# A minibinder for a putative AbiEii toxin

A tyrosine projects from one strand of this target, offering both a ring to pack against and a hydroxyl for hydrogen bonding. The protein is an AAA domain-containing protein from Bacilli, a putative AbiEii toxin of a type IV toxin-antitoxin system.

Target sequence: MIGLTERSKDRVETYSGGMKRRINIGVTLLHEPRVLIMDEPTVGIDPQSRNYILEMIRRLNREKDMTILYTSHYMEEVEKLCDRIYIMDHGEIIASGTNQELKNILANNETIRIEVETLYKDFADRLASHDVVQKVTQKGKGYKVIATKGDDLLGDVFELAKRSQTKIIGVAVQTPSLEDVFLHLTGRTLRD

Starting minibinder: MAIVFNFRLLPRGGIYPVIMSEDERRELSPEEFDELLRRIARQVLAQEGLDPDADQIVIAPRRR

This is the structural model for those sequences.
């Protein structure tokens, strides 16, 4: 069932956090629930244990018709695992849909990731003041900008950097992610 | 045979991630967070047309 039986009693003191997580889920399954709720079941564990837990979730759903609800802030995992996604803010469900349906909320938008040599507040303020820019978030040594699609914003970004004495070292234009959708709907980031 | 959209929701399991900020957890005690999870689960289950009895809903032990 949980794949640890033949050696588990000899290795109790060497269990990883991922193995402990798998055992705890396995014990819960002995109750044969119709609905299993898991709180961030893959957080803080090794990639191999993460893959095992994700495959177990798929198997429980497919083979036992079990309904599985789980919390997550890892969008790549969410996008791969399920057909319908729920977004919660302040204890309430505020949006739901397929991966594509949720991304369509920002269908008229694009995401520009900007890497800079030095973070200057003047550049961030100028980006935020641009008329097609909806959100600017600092991320590492740079910014993520959500803006209306179809304008020549990229040229303006370089002009604003020049005026604020900011050296851009990288730029990428992307379609908005589920993380971008969450930020748009809630005004909050998924992680600190 | 026609597919009756609202009456053809036979109870079958699904996988429903709930996306939330890490701040949601930090602001609540473990007991308060369990109550939140059950409340959210009922909202999701209702939207998916599922009505399980309370004893059929189990929260797996949390790591933290």
């Amino acid at each position: 069932m949980i794949g640890l039986t033949e050696r588990s009693k000899d290795r109790v003191e060497t269990y990883s956090g991922g193995m402990k997580r798998r055992i705890n889920i396995g014990v819960t399954l002995l109750h044969e629930p119709r609905v299993l709720i898991m709180d961030e079941p893959t957080v803080g564990i090794d990639p191999q244990s993460r893959n095992y837990i994700l495959e177990m979730i798929r198997r429980l759903n497919r083979e036992k018709d079990m309904t599985i609800l789980y919390t997550s802030h890892y969008m790549e995992e969410v996008e791969k695992l399920c057909d319908r996604i729920y977004i919660m803010d302040h204890g309430e469900i505020i949006a739901s849909g397929t991966n594509q349906e949720l991304k369509n909320i920002l269908a008229n938008n694009e995401t520009i990731r900007i890497e800079v040599e030095t973070l200057y507040k003047d550049f961030a303020d100028r980006l935020a003041s641009h008329d097609v820019v909806q959100k600017v978030t600092q991320k590492g040594k740079g910014y993520k900008v959500i803006a209306t699609k179809g304008d020549d914003l990229l040229g303006d970004v370089f002009e604003l950097a020049k005026r604020s004495q900011t050296k851009i070292i990288g730029v990428a234009v992307q379609t908005p992610s589920l993380e971008d959708v969450f930020l748009h709907l809630t005004g909050r980031t998924l992680r600190d | 045979m026609a597919i009756v959209f609202n009456f053809r929701l036979l109870p079958r399991g699904g996988i429903y991630p709930v996306i939330m900020s890490e701040d949601e957890r930090r602001e609540l005690s473990p007991e308060e967070f369990d109550e939140l999870l059950r409340r959210i689960a009922r909202q999701v289950l209702a939207q998916e047309g599922l009505d399980p009895d309370a004893d059929q809903i189990v929260i797996a032990p949390r790591r933290r």

That tyrosine, the target's Tyr86, meets both the binder's central strand and its second helix. All structures and binding changes here come from a model's predictions for each variant, not from measurements. Each variant is compared with the reference, the best design so far.

## The central strand and flanking helices

I15Y is predicted to bind worse. The binder's Ile15 packs among target Ile57, Asn61, Tyr70, Leu81 and Cys82. Tyrosine keeps only Leu81 and Cys82 of these, and the binder shifts, suggesting that the ring fits poorly.

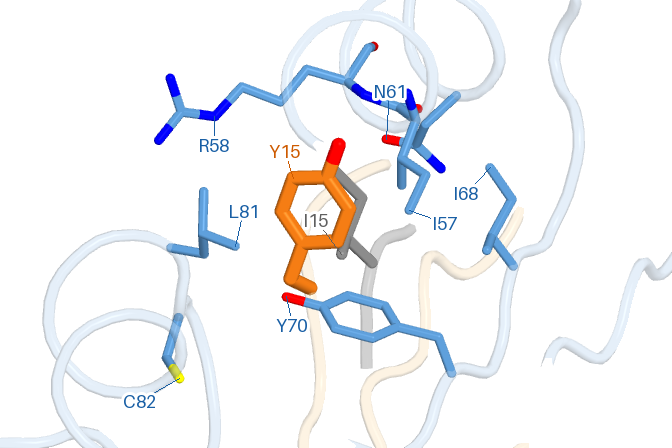
I15Y, with the old side chain gray, the new one orange, and target residues including Ile57, Asn61 and Cys82 blue. Each close-up shows one of several predicted models, with close polar atoms joined by dashes; only those that persist from model to model count as bonds in the text.

With D23A+V44L, the modelled interaction gets weaker. Alanine removes a negative charge near target Asp192, which should help, but Leu44 in the second helix loses valine's contact with target Leu69 and the pose moves. Neither edit can be blamed separately.

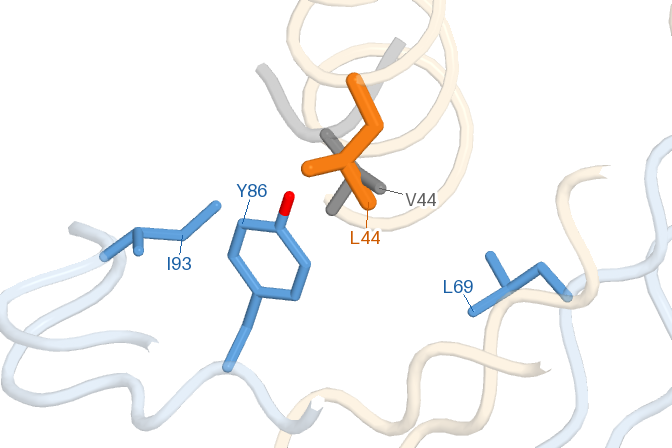
V44L beside target Leu69, Tyr86 and Ile93.

I15P+A60S is expected to reduce affinity. Pro15 gives up target Leu81 and Cys82, while Ser60, in the binder's tail, trades target Thr28 for Met38. Proline lacks a backbone NH and may distort the strand; the neighbouring Gly14 loses its hydrogen bond to target Ile68.

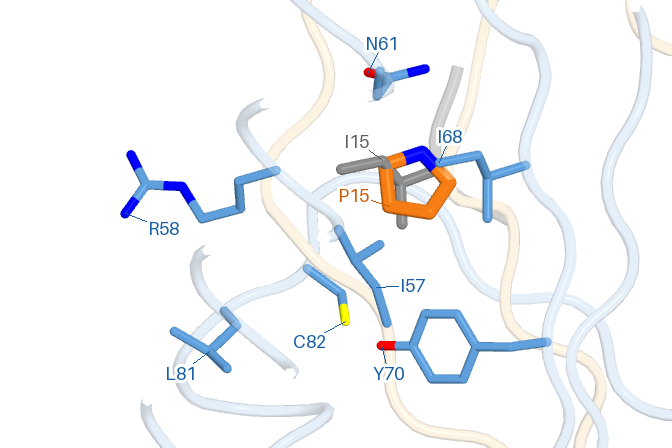
I15P among target Ile57, Asn61, Ile68 and Tyr70.

R39K+I40N is predicted to bind worse. In the second helix, Lys39 loses arginine's hydrogen bond to the backbone of target Gly91. Asn40 still touches target Met88 but leaves Glu92 and Ile93, so a polar amide may cover this surface less well than isoleucine.

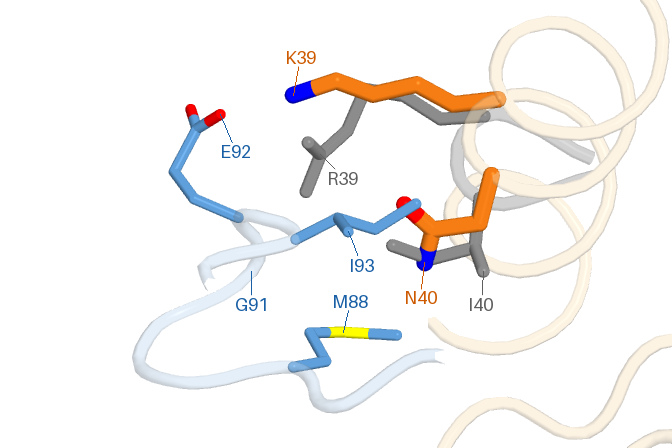
R39K+I40N near target Met88, Gly91, Glu92 and Ile93.

## The acidic patch and Tyr86

R25N weakens the modelled interaction. Arg25, in the binder's first helix, forms salt bridges with target Asp39 and Glu40. Short, neutral asparagine cannot replace them, a plausible cause, although the variant has no reliable pose to inspect.

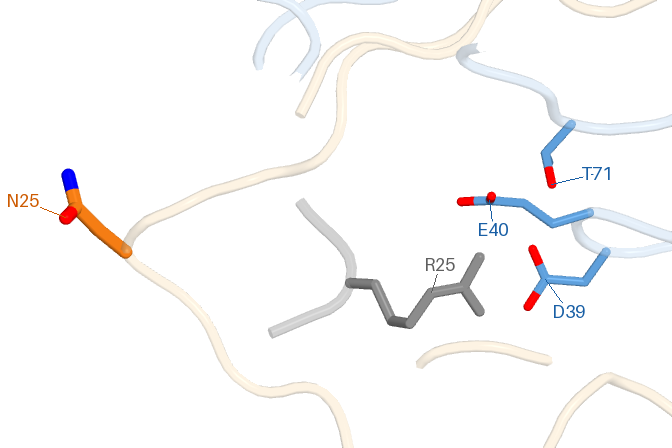
R25N laid onto the earlier design's pose, near target Asp39 and Glu40.

Y16K is expected to reduce affinity. The binder's Tyr16 lies against target Thr67, Leu69, Arg84 and Tyr86. Lysine retains only the Tyr86 packing and loses the backbone bond to target Tyr70. A broad ring probably steadies the strand better than a flexible, charged chain.

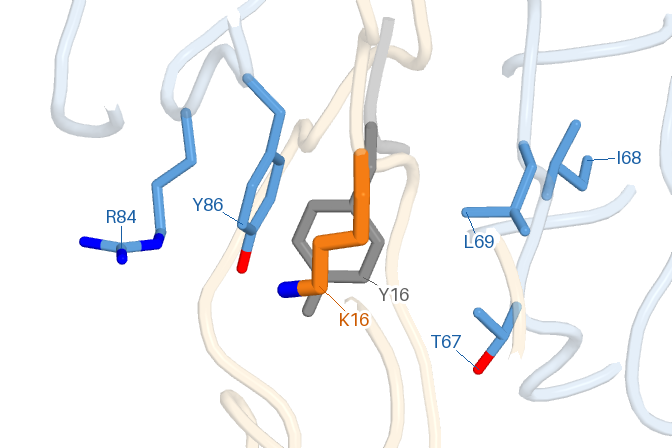
Y16K beside target Thr67, Leu69, Arg84 and Tyr86.

R25K+L45G is predicted to bind far worse. Lysine preserves the charge facing the acidic patch but lacks arginine's forked tip. Glycine removes the side chain that covered target Val35 and may loosen the second helix. The model cannot place this variant confidently, so both explanations are tentative.

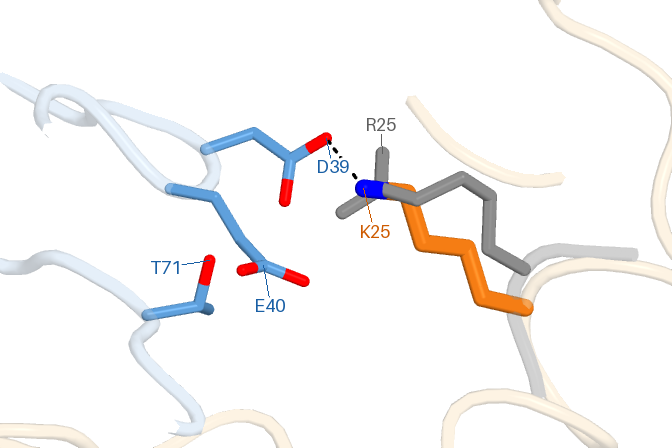
R25K near target Asp39, Glu40 and Thr71.

For Q47Y+E48H, the modelled interaction gets weaker. Both original residues pack on target Tyr86; Gln47 also hydrogen-bonds to target Ser96, while Glu48 bonds to Tyr86 and forms a salt bridge with target Arg84. Losing that negative charge may matter, but no dependable pose emerges.

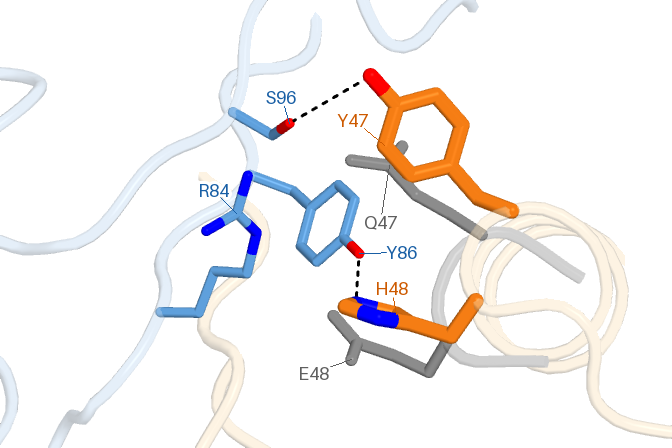
Q47Y+E48H near target Arg84, Tyr86 and Ser96.

## Along the strand and into the next loop

P17L+V44I is predicted to bind far better and becomes the reference. Leu17 keeps proline's packing on target Tyr70, Val78, Cys82 and Ile85 and adds Thr71. It also gains a backbone hydrogen bond with target Arg84, consistent with restoring the NH that proline lacks. Ile44 holds target Leu69 and Tyr86 but leaves Ile93. Improved strand pairing is a likely explanation, though the edits are not tested apart.

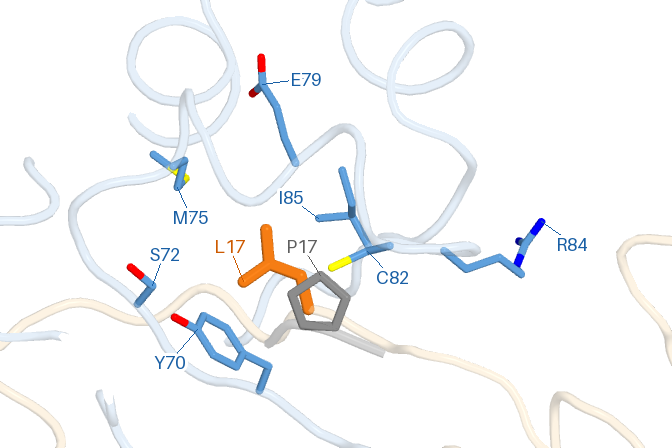
P17L among target Tyr70, Met75, Cys82, Arg84 and Ile85.

I15L+L17M is expected to reduce affinity sharply. Leu15 loses target Ile57 and Asn61, while Met17 moves from target Tyr70, Thr71 and Val78 toward Met75 and Glu79. The binder shifts, suggesting that shape matters here as well as hydrophobicity.

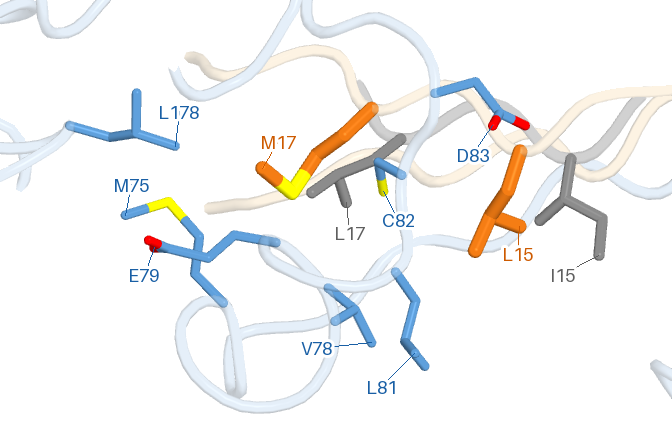
I15L+L17M beside target Met75, Glu79, Leu81 and Cys82.

With S21F+I59M, the modelled interaction gets much weaker. Met59 preserves the tail's contact with target Ile37. Phe21, just past the strand, touches target Thr186 instead of Phe182, and the adjacent Glu22 loses its hold on target His73 and Leu190. The ring may be too bulky for this turn.

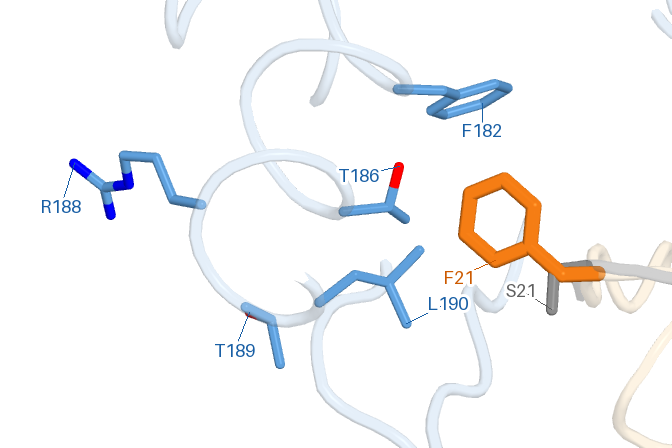
S21F near target Phe182, Thr186 and Leu190.

## The rim and the hydrophobic core

R26E+R63Y leaves predicted affinity about unchanged. Glu26 forfeits a salt bridge with target Asp192. At the tail's end, Tyr63 removes a like-charge pairing with target Arg21 and hydrogen-bonds to target Asn24 and the Lys20 backbone. The effects may cancel, or both may be small; the reference stays.

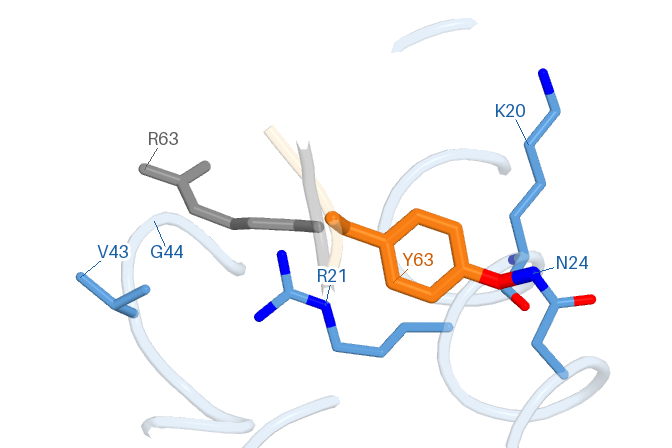
R63Y beside target Lys20, Arg21 and Asn24.

Q47H is expected to enhance affinity and is carried forward. In the current reference, Gln47 only grazes target Tyr86 and Ser96. Histidine both packs against Tyr86 and hydrogen-bonds to it, so a compact polar ring appears well matched to this partner.

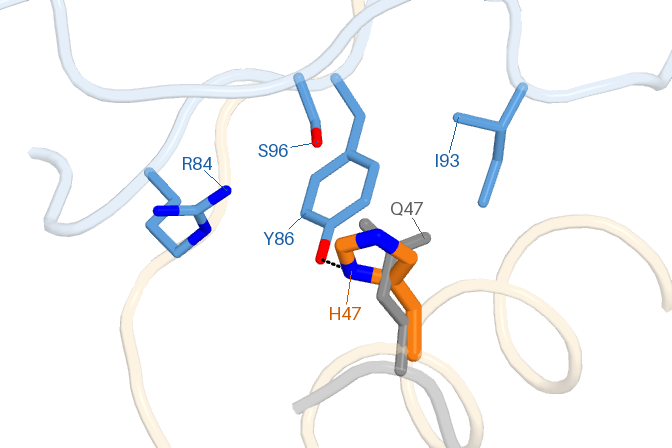
Q47H beside target Arg84, Tyr86, Ile93 and Ser96.

I40Y+I44M is predicted to bind far worse. Both helix residues gain contacts: Tyr40 with target Gly91, and Met44 with target Met88. Yet the pose shifts, and the binder's Gly13 and Gly14 lose their bonds to target Asn61 and Ile68. Extra bulk under the helix may displace the strand.

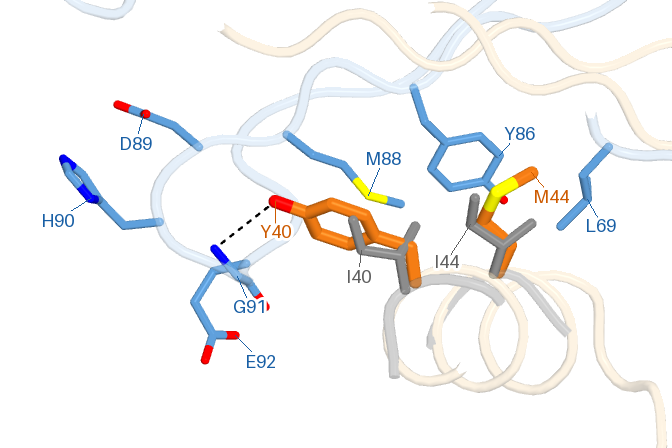
I40Y+I44M against target Leu69, Tyr86, Met88 and Gly91.

I15R makes the modelled interaction much weaker. Arginine loses the packing on target Ile57 and Asn61 and brings its positive charge close to target Arg58. Like the earlier replacements, it fails to span Ile57 and Cys82 together, suggesting that isoleucine's shape suits this pocket.

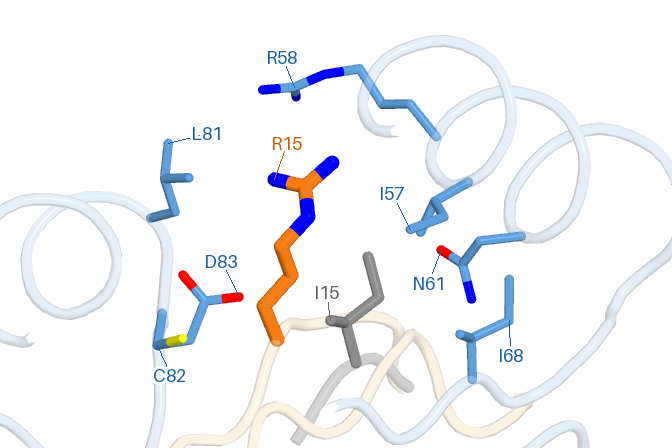
I15R among target Ile57, Arg58, Asn61 and Cys82.

## The loops and the acidic patch

M20F+Q56E is predicted to bind better and becomes the reference. At the strand's end, Phe20 keeps the backbone hydrogen bond to target His73 and adds packing on target Thr71 and Met88. Position 56, in the tail, hardly meets the target either way. The binder's N-terminus also settles against target Ile94 and Ala95. The ring is a plausible contributor, but its effect is not isolated.

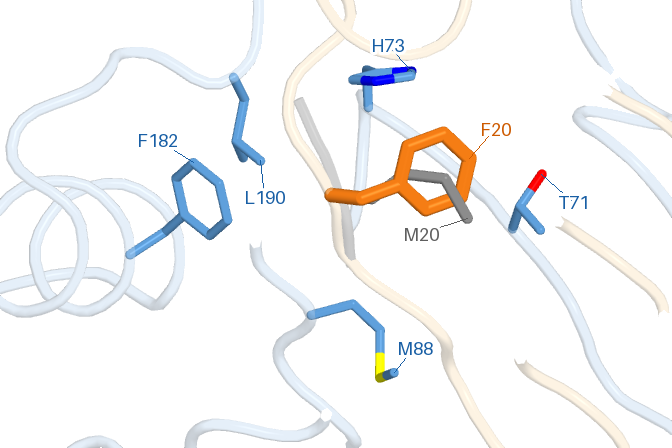
M20F among target Thr71, His73 and Met88.

With S21P, the modelled interaction stays about the same, and the reference is kept. Proline retains target Phe182 and trades a hydrogen bond to the target's Thr189 backbone for packing on Arg188. This turn seems to tolerate a compact residue.

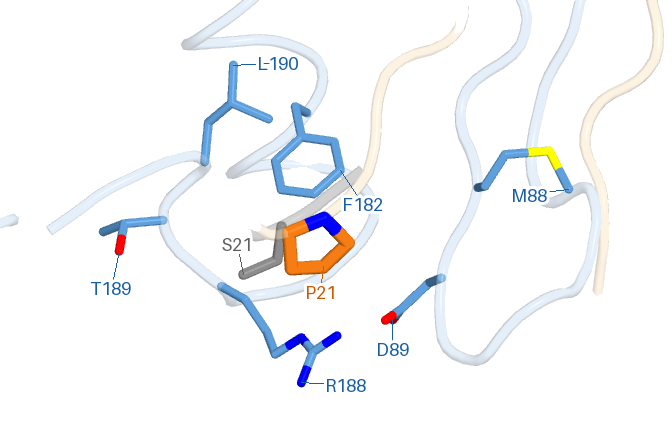
S21P beside target Phe182, Arg188 and Thr189.

F33Y is expected to reduce affinity greatly. Phe33, in the second helix, only brushes target Asp39, whereas tyrosine packs on it and forms a hydrogen bond. These local gains do not explain the outcome. The binder's N-terminus loses target Ile94 and Ala95, but the connection is unclear.

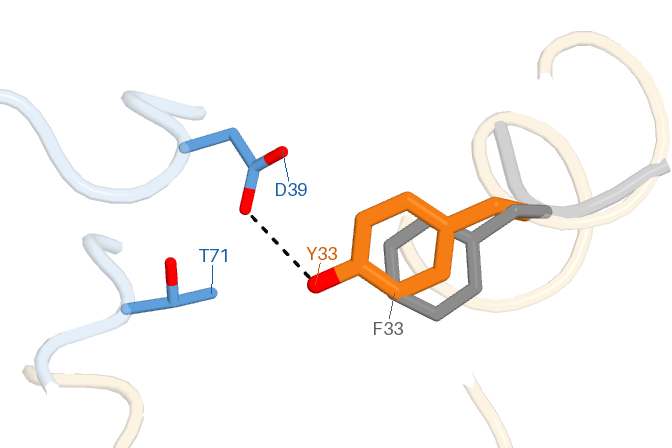
F33Y near target Asp39 and Thr71.

## What the target wants

The best design carries P17L+V44I+Q47H+M20F+Q56E. It has a confidently modelled interface and is predicted to bind far better than the start.

Final minibinder: MAIVFNFRLLPRGGIYLVIFSEDERRELSPEEFDELLRRIARQILAHEGLDPDADEIVIAPRRR

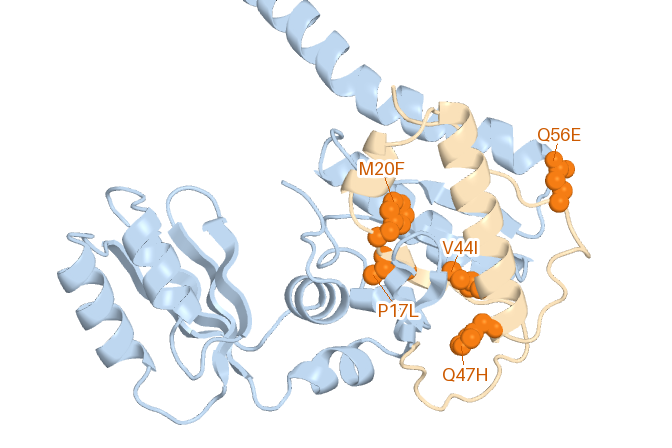
The final complex, with the target pale blue, the binder pale orange and side chains that differ from the start as orange spheres.

The predictions favor a binder strand paired on both sides, with the target's Ile68 to Tyr70 on one and Asp83 to Met88 on the other. On the binder, they favor isoleucine at 15, an aromatic ring at 16 and a compact residue at 21. Leucine at 17 and phenylalanine at 20 fit well, though each arrives with a second edit. Ile19, never varied, packs deeply among target Met75, Ile85 and Phe182.

In the binder's helices, they favor Arg25 facing the target's acidic patch, modest branched hydrophobes at 40 and 44, and His47 and Glu48 around target Tyr86. They disfavor charge at 15 or 16, a hydroxyl on the ring at 33, and probably extra bulk at 21, 40 or 44. A new local contact seems to be a poor bargain when it disturbs the strand.